A minibinder against a putative thioredoxin from Lysobacter

A lysine on one helix of the target, a putative thioredoxin from Lysobacter, offered a binder both a positive charge and a long hydrocarbon stem. Beside it lay a hydrophobic patch and a strand lined with basic residues. All structures and changes in binding described here came from computation, and none was confirmed by measurement.

Target sequence: MNDGSHPRFFWQFPMRPIREKGLAEALPDDGRLRILFLWGKDCPNCDIAKGQILLTPERFVWPDVDWMHDNVYEDPGMGTHFGLHGIPAFFVFRGAKKLGRISQWPGTDAFVAAIEKLRAAPAPLDSLQELQG

Starting binder: MRTVKAIARLKSKRRVGDDYERTFEVEYEGRRKTVTFEADESANKLFAEVQLLIYFPDAPFNAPVNFIQ

Computed backbone of the complex, before any changes:
């Protein structure tokens, strides 16, 4: 599991590989959601995340969301850039703006629901809530 | 949604790069979890709702989170 079979994950579930040096160029201001998966060696929760994605990969593909990834063990500048305390980490961007981070792997259902919530934003902030209540 | 309210009590806030890392105690239906998340100020409420779904997967998709300082 933690033995280096991670290269096969990205053949089976493609994500755009990026390095910290190329991060700004990978985040055009086009309004699209992008998820940056930060992972590395000796990460059981990264391996769990990869395995659960491969179990139901169709649940992690959205037409309006782009996946990116970086091995922060091989690219420590990325970890420094974000002040990482641990992996896996999933940073979510809309266009060039970082919205935030999902830390730890919460399992398929919770992760999918989280991304669906982000895809629906910003509807909850527009105060339409009070009309129903 | 009479019973779906969650409460998030801010416990700490510290700067991380260009953003803030916030630690909340989140309470939902009598259950409590301490969660730490990082979000842009404009997305703070959205990510608290995301954390609710992560830590309480039985919560409704649109469950509101009430922030208490």
């Amino acid at each position: 599991m933690n033995d280096g079979s991670h290269p096969r994950f990205f053949w089976q579930f493609p994500m755009r590989p990026i390095r910290e040096k190329g991060l700004a160029e990978a985040l055009p201001d086009d309004g699209r959601l992008r998820i940056l998966f930060l992972w590395g060696k000796d990460c059981p929760n990264c391996d769990i995340a990869k395995g659960q994605i491969l179990l139901t990969p169709e649940r992690f593909v959205w037409p309006d969301v782009d996946w990116m990834h970086d091995n922060v063990y091989e690219d420590p500048g990325m970890g420094t850039h974000f002040g990482l305390h641990g992996i896996p980490a999933f940073f979510v961007f809309r266009g060039a703006k970082k919205l935030g981070r999902i830390s730890q792997w919460p399992g398929t259902d919770a992760f999918v629901a989280a991304i669906e919530k982000l895809r629906a934003a910003p509807a909850p902030l527009d105060s339409l809530q009070e009309l129903q209540g | 949604m009479r019973t779906v309210k969650a409460i998030a009590r801010l416990k700490s806030k510290r700067r991380v790069g260009d953003d803030y890392e916030r630690t909340f105690e989140v309470e939902y239906e009598g259950r409590r979890k301490t969660v730490t998340f990082e979000a842009d100020e404009s997305a703070n409420k959205l990510f608290a709702e995301v954390q609710l779904l992560i830590y309480f997967p039985d919560a409704p998709f649109n469950a509101p989170v009430n922030f208490i300082q």

The binder had 69 residues, so all higher numbers below belong to the target. Its third strand and the following loop paired with target Leu99 and Arg101, while its helix lay against target Lys117 and Leu118. Each mutant was compared with the parent sequence, meaning the best design up to that point.

The first mutant was R14Y+N62D. Binder Arg14, on the first strand, had hydrogen-bonded to target His85, and loop residue Asn62 had grazed Lys117. Predicted association was on par with the parent sequence, which was kept. Neither new residue held a steady contact, suggesting that the His85 bond was dispensable.

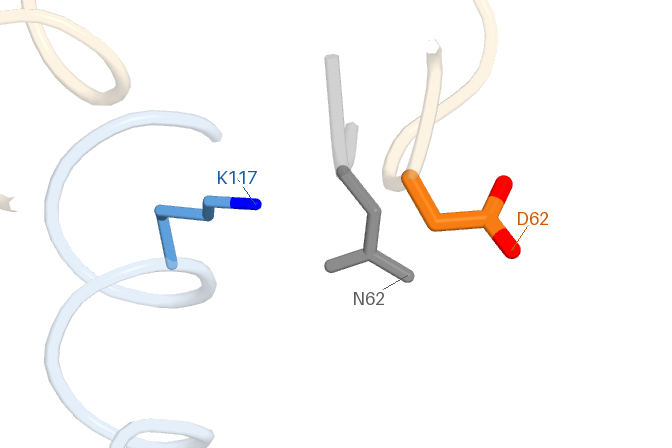
N62D near Lys117, with the old side chain gray, the new one orange and target residues blue. Each close-up shows one of several predicted models, with close polar atoms joined by dashes; the description keeps to bonds found in a majority of the models.

E49Q removed the charge from a helix glutamate that packed against Lys117 and formed a salt bridge with it. Binding would probably be untouched by this swap, and it was not adopted. Gln49 only brushed the lysine, so the ion pair apparently contributed little, as is common where water competes.

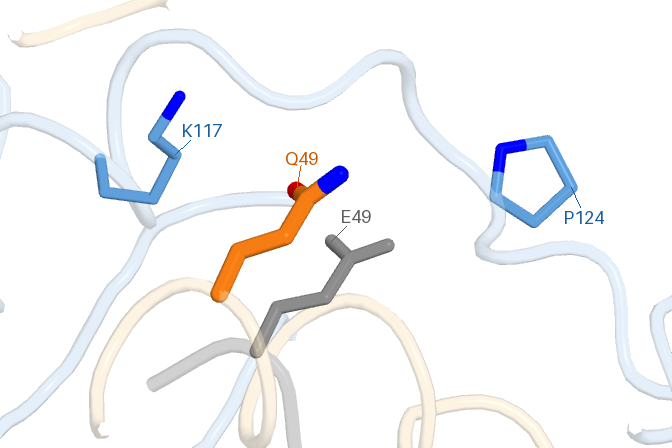
E49Q with target Lys117 and Pro124.

Under L53I, which replaced a helix leucine resting on Ala113 and Lys117, the computed affinity did not move. Isoleucine reached the same partners, so either branching pattern seemed to fit. The parent sequence kept leucine.

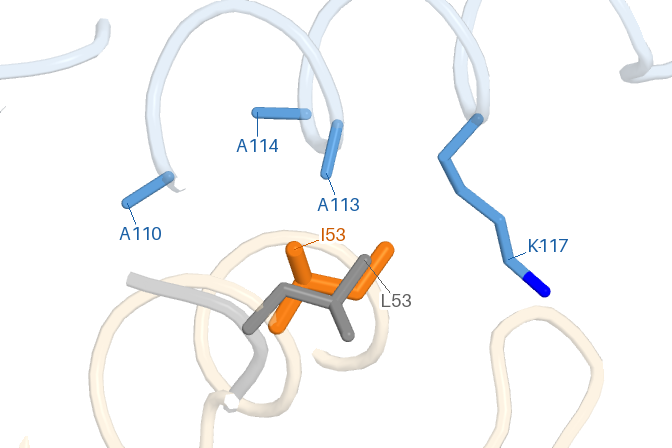
L53I with target Ala113, Ala114 and Lys117.

A39S added a hydroxyl to a third-strand alanine in light contact with Leu99 and Gly100. The swap likely disfavored complex formation strongly and was discarded. No reliable binding pose emerged. A polar group may have been hard to accommodate so close to the paired backbones.

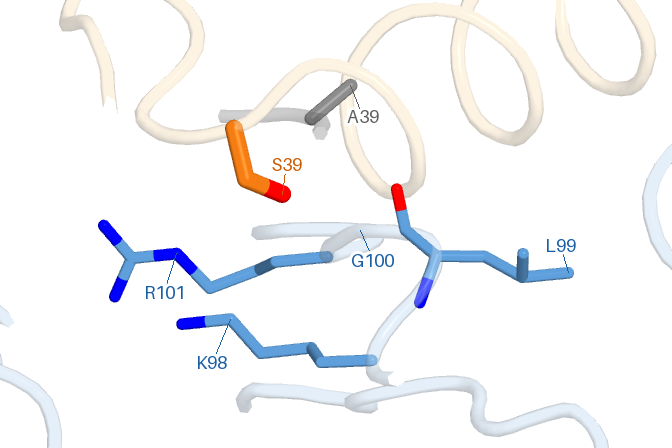
A39S overlaid on the parent pose, with target Leu99, Gly100 and Arg101.

A39Q+D40T+S42A changed that alanine and two loop residues. Asp40 had packed and formed a salt bridge with Lys97 and bonded to the Leu99 backbone, while Ser42 had skimmed Lys97 and Leu125. Predicted association was disfavored relative to the parent sequence, which stood. The pose was uncertain, and a bulky polar residue at 39 or the lost charge at 40 could each have been responsible.

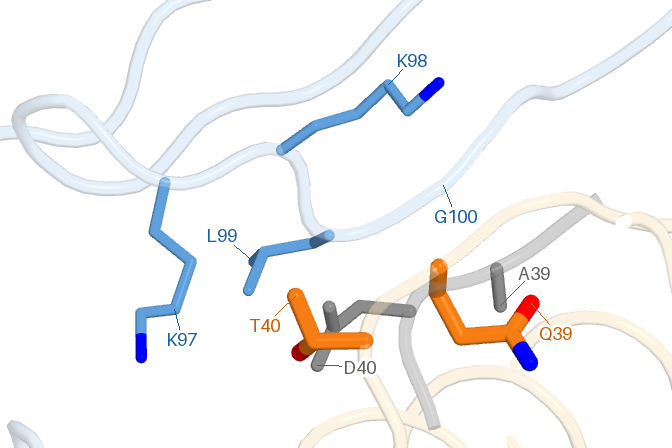
D40T and A39Q with target Lys97, Lys98, Leu99 and Gly100.

E21L+F24Y altered the second strand, where Glu21 formed a salt bridge with Arg101 and Phe24 had no lasting target contact. With these swaps binding would probably be improved, and the mutant became the parent sequence. Neither new side chain engaged the target steadily, although Asp40 now packed on Leu99. The salt bridge seemed expendable, but the source of the gain was unclear.

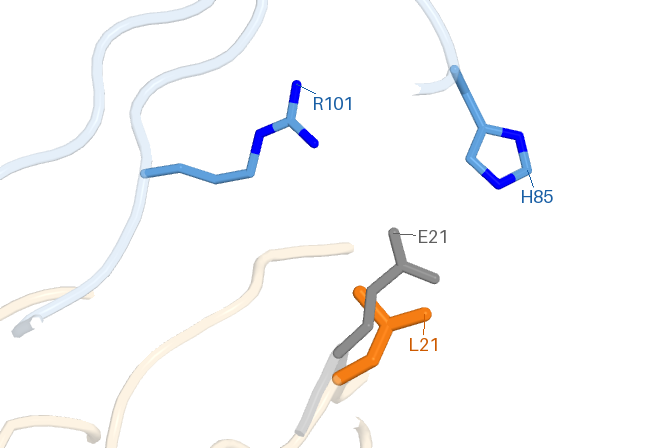
E21L with target His85 and Arg101.

L46E+F47E put two acids into the helix. Leu46 had rested on Lys117, Leu118 and Ala121, and Phe47 on Val92, Leu99, Gly100, Arg101 and Leu118. The modelled affinity moved sharply downward, and the pair was dropped. The mutant had no dependable pose. Despite the basic residues nearby, burying carboxylates against this hydrophobic patch probably cost too much in lost hydration.

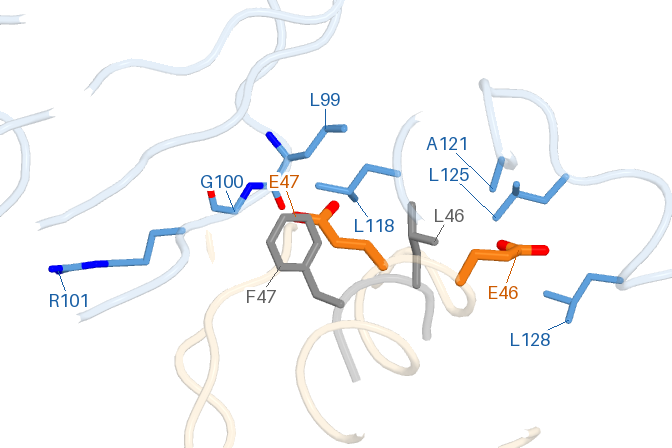
F47E and L46E overlaid on the parent pose, with target Leu99, Leu118 and Ala121.

F47M replaced the same phenylalanine, with its broad reach from Val92 to Leu118, by a flexible sulfur-containing chain. It likely favored complex formation and was carried forward. Met47 covered Val92, Leu99 and Gly100 but no longer Arg101 or Leu118, and Asp40 lost its packing on Leu99. A pliable nonpolar chain may have fitted better than a rigid ring, even with less contact.

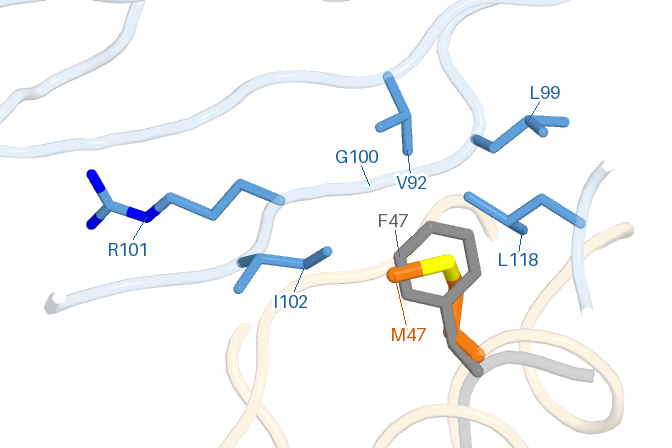
F47M with target Val92, Leu99, Gly100 and Leu118.

In S42G+L53I, the loop serine had lightly touched Lys97 and the leucine had lain on Ala113 and Lys117. Predicted association was strongly disfavored, leaving the parent sequence in place. Ile53 kept both partners, Gly42 lay near Pro124 and Leu125, and binder Phe61 lost its backbone hydrogen bond to Lys117. Since L53I had earlier been neutral alone, suspicion fell on glycine, which may have loosened the loop before the helix.

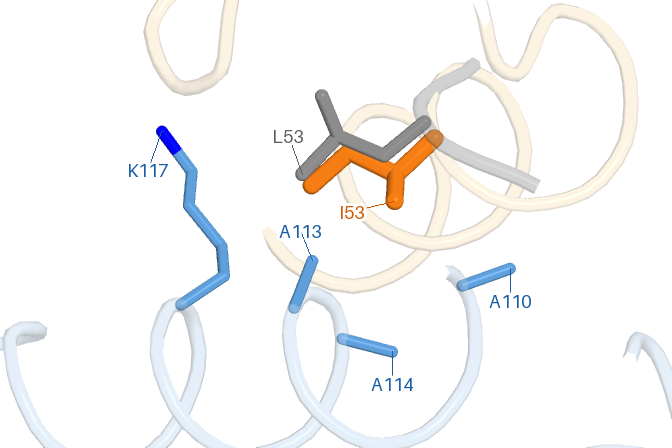
L53I with target Ala113, Ala114 and Lys117.

V50E introduced a charge at a helix valine nestled among Ile102, Ala114, Lys117 and Leu118. Binding would probably be severely compromised, and valine was retained. No convincing pose was found. The nearby lysine apparently could not compensate for an acid in an otherwise nonpolar pocket.

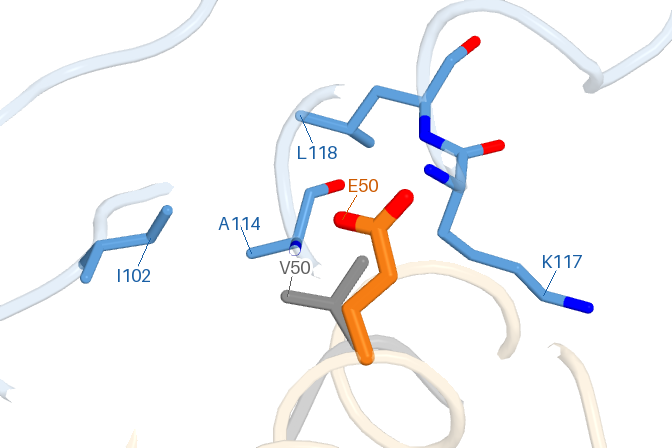
V50E overlaid on the parent pose, with target Ile102, Ala114, Lys117 and Leu118.

R22F+A59I changed a second-strand arginine and a loop alanine, neither in steady contact with the target. The computed affinity moved upward, and both swaps entered the parent sequence. The new residues also stayed clear of the target. Better packing within the binder was possible, but the interface offered no explanation.

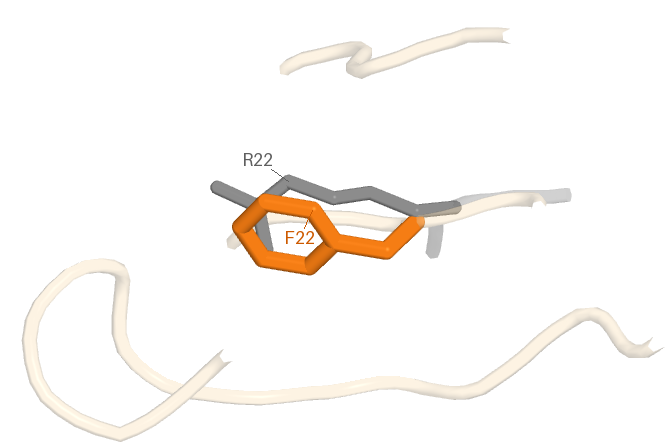
R22F, with no target residue close enough to draw.

E38D+I54F+F61I spanned the site. Strand residue Glu38 had formed salt bridges with Lys98 and Arg101, besides packing and pairing backbones with the arginine. Helix residue Ile54 had touched Pro106, and loop residue Phe61 had lain on Glu116 and Lys117. The combination likely left complex formation unaffected and was not kept. Asp38 held Arg101 but lost Lys98, Phe54 added Ile102, Ala110 and Ala114, and Ile61 packed on Ala113 and Lys117, bonding to the latter through its backbone. Met47 lost Val92 and Val50 lost Lys117, so gains and losses may have cancelled.

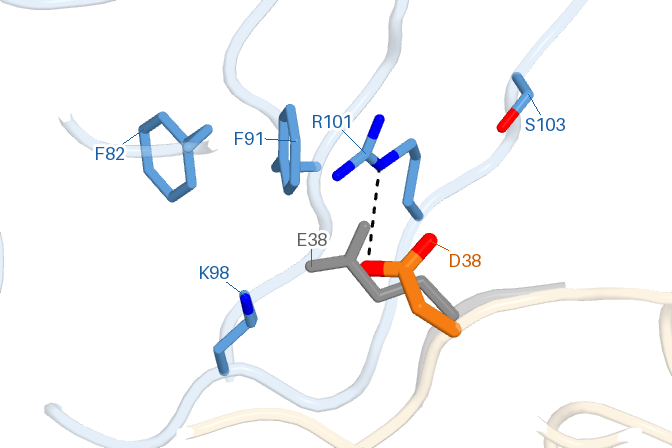
E38D with target Lys98, Arg101 and Ser103.

For the binder carrying L46I, at the leucine covering Lys117, Leu118 and Ala121, predicted association matched the parent sequence, which remained. Isoleucine preserved those contacts, while Met47 traded Val92 for Leu118. Either aliphatic shape seemed adequate here.

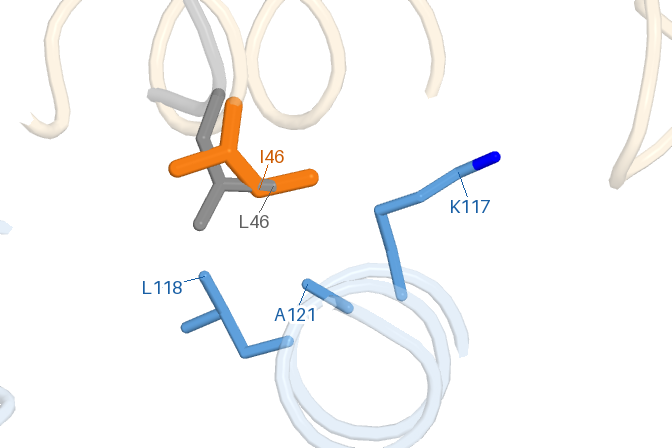
L46I with target Lys117, Leu118 and Ala121.

Y55H replaced a helix tyrosine that had no persistent target contact. Binding would probably be improved, and the swap was adopted. His55 made no steady contact either, so any benefit was presumably indirect.

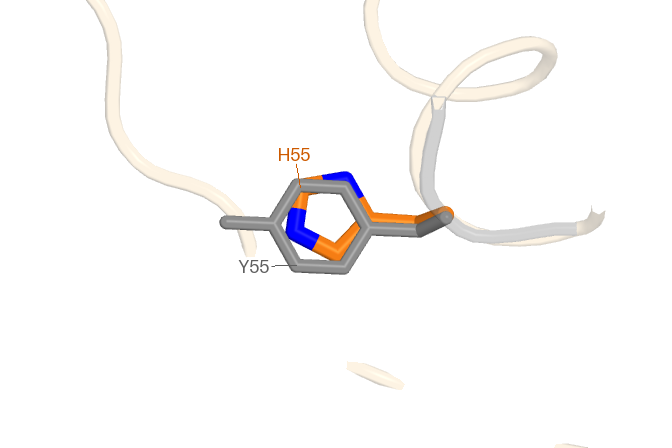
Y55H, with no target residue close enough to draw.

A43V+L46P changed a loop alanine resting on Leu99 and the helix leucine on Lys117, Leu118 and Ala121. The modelled affinity fell steeply, and the mutant was set aside. The binder shifted, with Val43 meeting Leu128 and Pro46 keeping only Ala121. New polar contacts appeared, but Glu38 and Asp40 lost their backbone bonds to Arg101 and Leu99. Proline may have distorted the helix, or valine may have crowded the strand pairing.

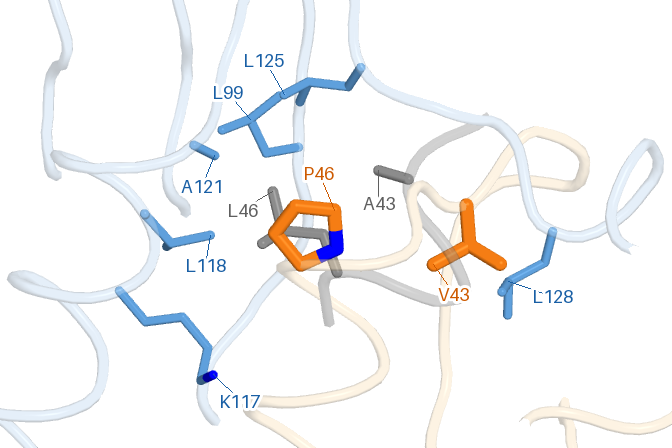
L46P and A43V with target Leu99, Leu118, Ala121 and Leu128.

V35I+F37Y+N44D altered two third-strand residues and one at the start of the helix, all without steady target contacts. The set likely favored complex formation and became the parent sequence. The replacements gained no such contacts. Aspartate often stabilizes the beginning of a helix, but no single swap could be credited.

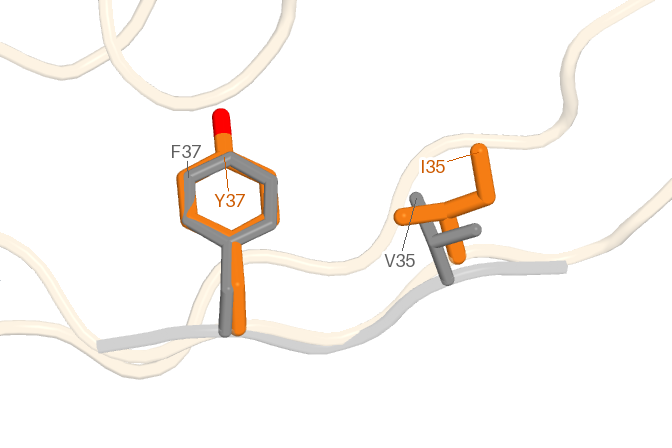
V35I and F37Y, with no target residue close enough to draw.

E38D+A43N shortened the glutamate that held Arg101 by salt bridge, packing and backbone bond, and enlarged the alanine on Leu99. Predicted association was heavily disfavored, and neither swap was kept. Asp38 formed salt bridges with Lys98 and Arg101 but lost the backbone bond, while Asn43 still touched Leu99. That bond had survived E38D in an earlier combination, so the larger, polar residue at 43 may have disturbed the pairing.

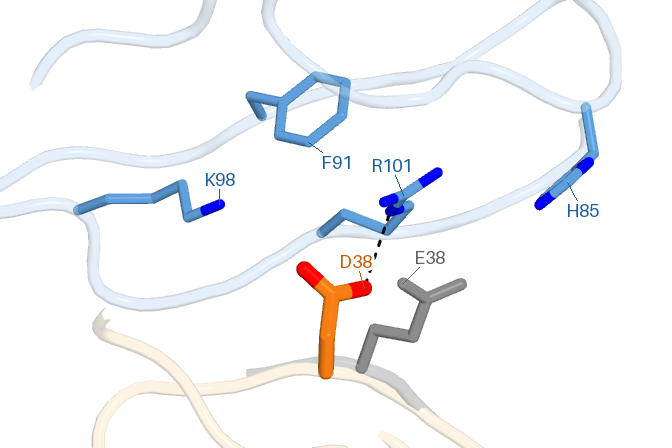
E38D with target Lys98 and Arg101.

M47S+L53Q made two helix positions polar. Met47 had covered Val92, Leu99 and Gly100, and Leu53 had covered Ala113 and Lys117. Binding would probably be badly compromised, so the parent sequence stayed. The mutant could not be placed with confidence, plausibly because serine left the patch unfilled and glutamine provided poorer nonpolar cover.

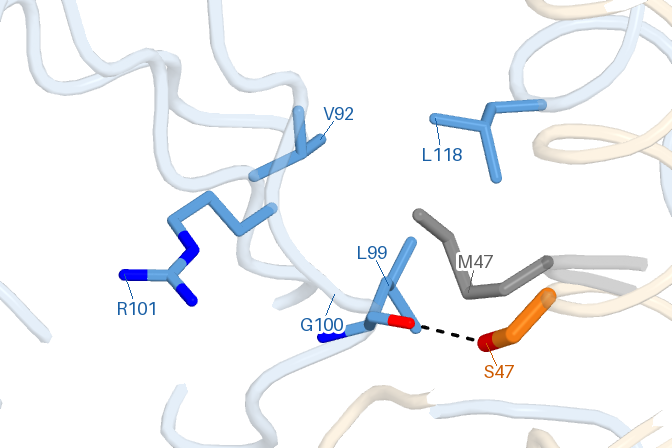
M47S with target Val92, Leu99, Gly100 and Leu118.

F61H changed the loop phenylalanine that lay across Glu116, Lys117 and Ala120 and bonded through its backbone to Lys117. The computed affinity moved downward, and phenylalanine was retained. His61 kept the hydrogen bond but packed only on Ala113, while binder Gln51 gained a bond to the Arg101 backbone. The smaller, more polar ring probably covered the target helix less well.

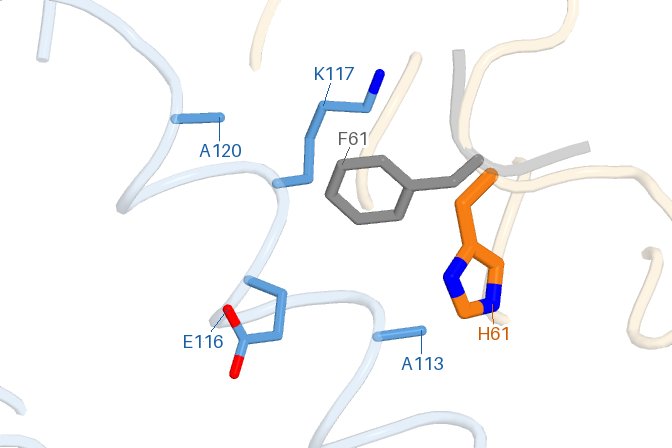
F61H with target Ala113, Glu116, Lys117 and Ala120.

The best design overall carried E21L+R22F+F24Y+V35I+F37Y+N44D+F47M+Y55H+A59I. It was predicted to bind far better than the starting binder, with a confidently modelled interface.

Final binder: MRTVKAIARLKSKRRVGDDYLFTYEVEYEGRRKTITYEADESADKLMAEVQLLIHFPDIPFNAPVNFIQ

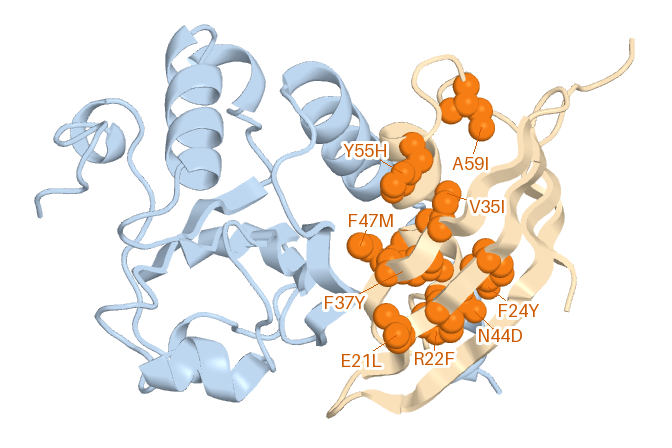
The final complex, with the target pale blue, the binder pale orange and side chains that differ from the start as orange spheres.

The predictions favored a nonpolar helix face over the target's hydrophobic patch. That meant methionine in preference to phenylalanine at binder position 47, against Val92, Leu99 and Gly100, and valine at 50, among Ile102, Ala114 and Leu118. Leucine or isoleucine served at 46 and 53, with Ile54 reaching Pro106 and Phe61 covering Glu116, Lys117 and Ala120. Lys117 seemed more useful as a packing surface than as a salt-bridge partner.

Along the target strand, the predictions favored backbone pairing from Glu38 to Arg101 and from Asp40 to Leu99, with those acids meeting Arg101 and Lys97. The best design kept small alanines at 39 and 43 and serine at 42. Mutants with polar or charged residues on the packing face, polar residues at 39, larger ones at 43, glycine at 42 or proline at 46 were disfavored, though several of these were seen only in combination. The side-chain bonds from positions 14, 21 and 49 appeared optional, and most retained swaps lay outside the contact surface, suggesting that the framework holding this face also mattered.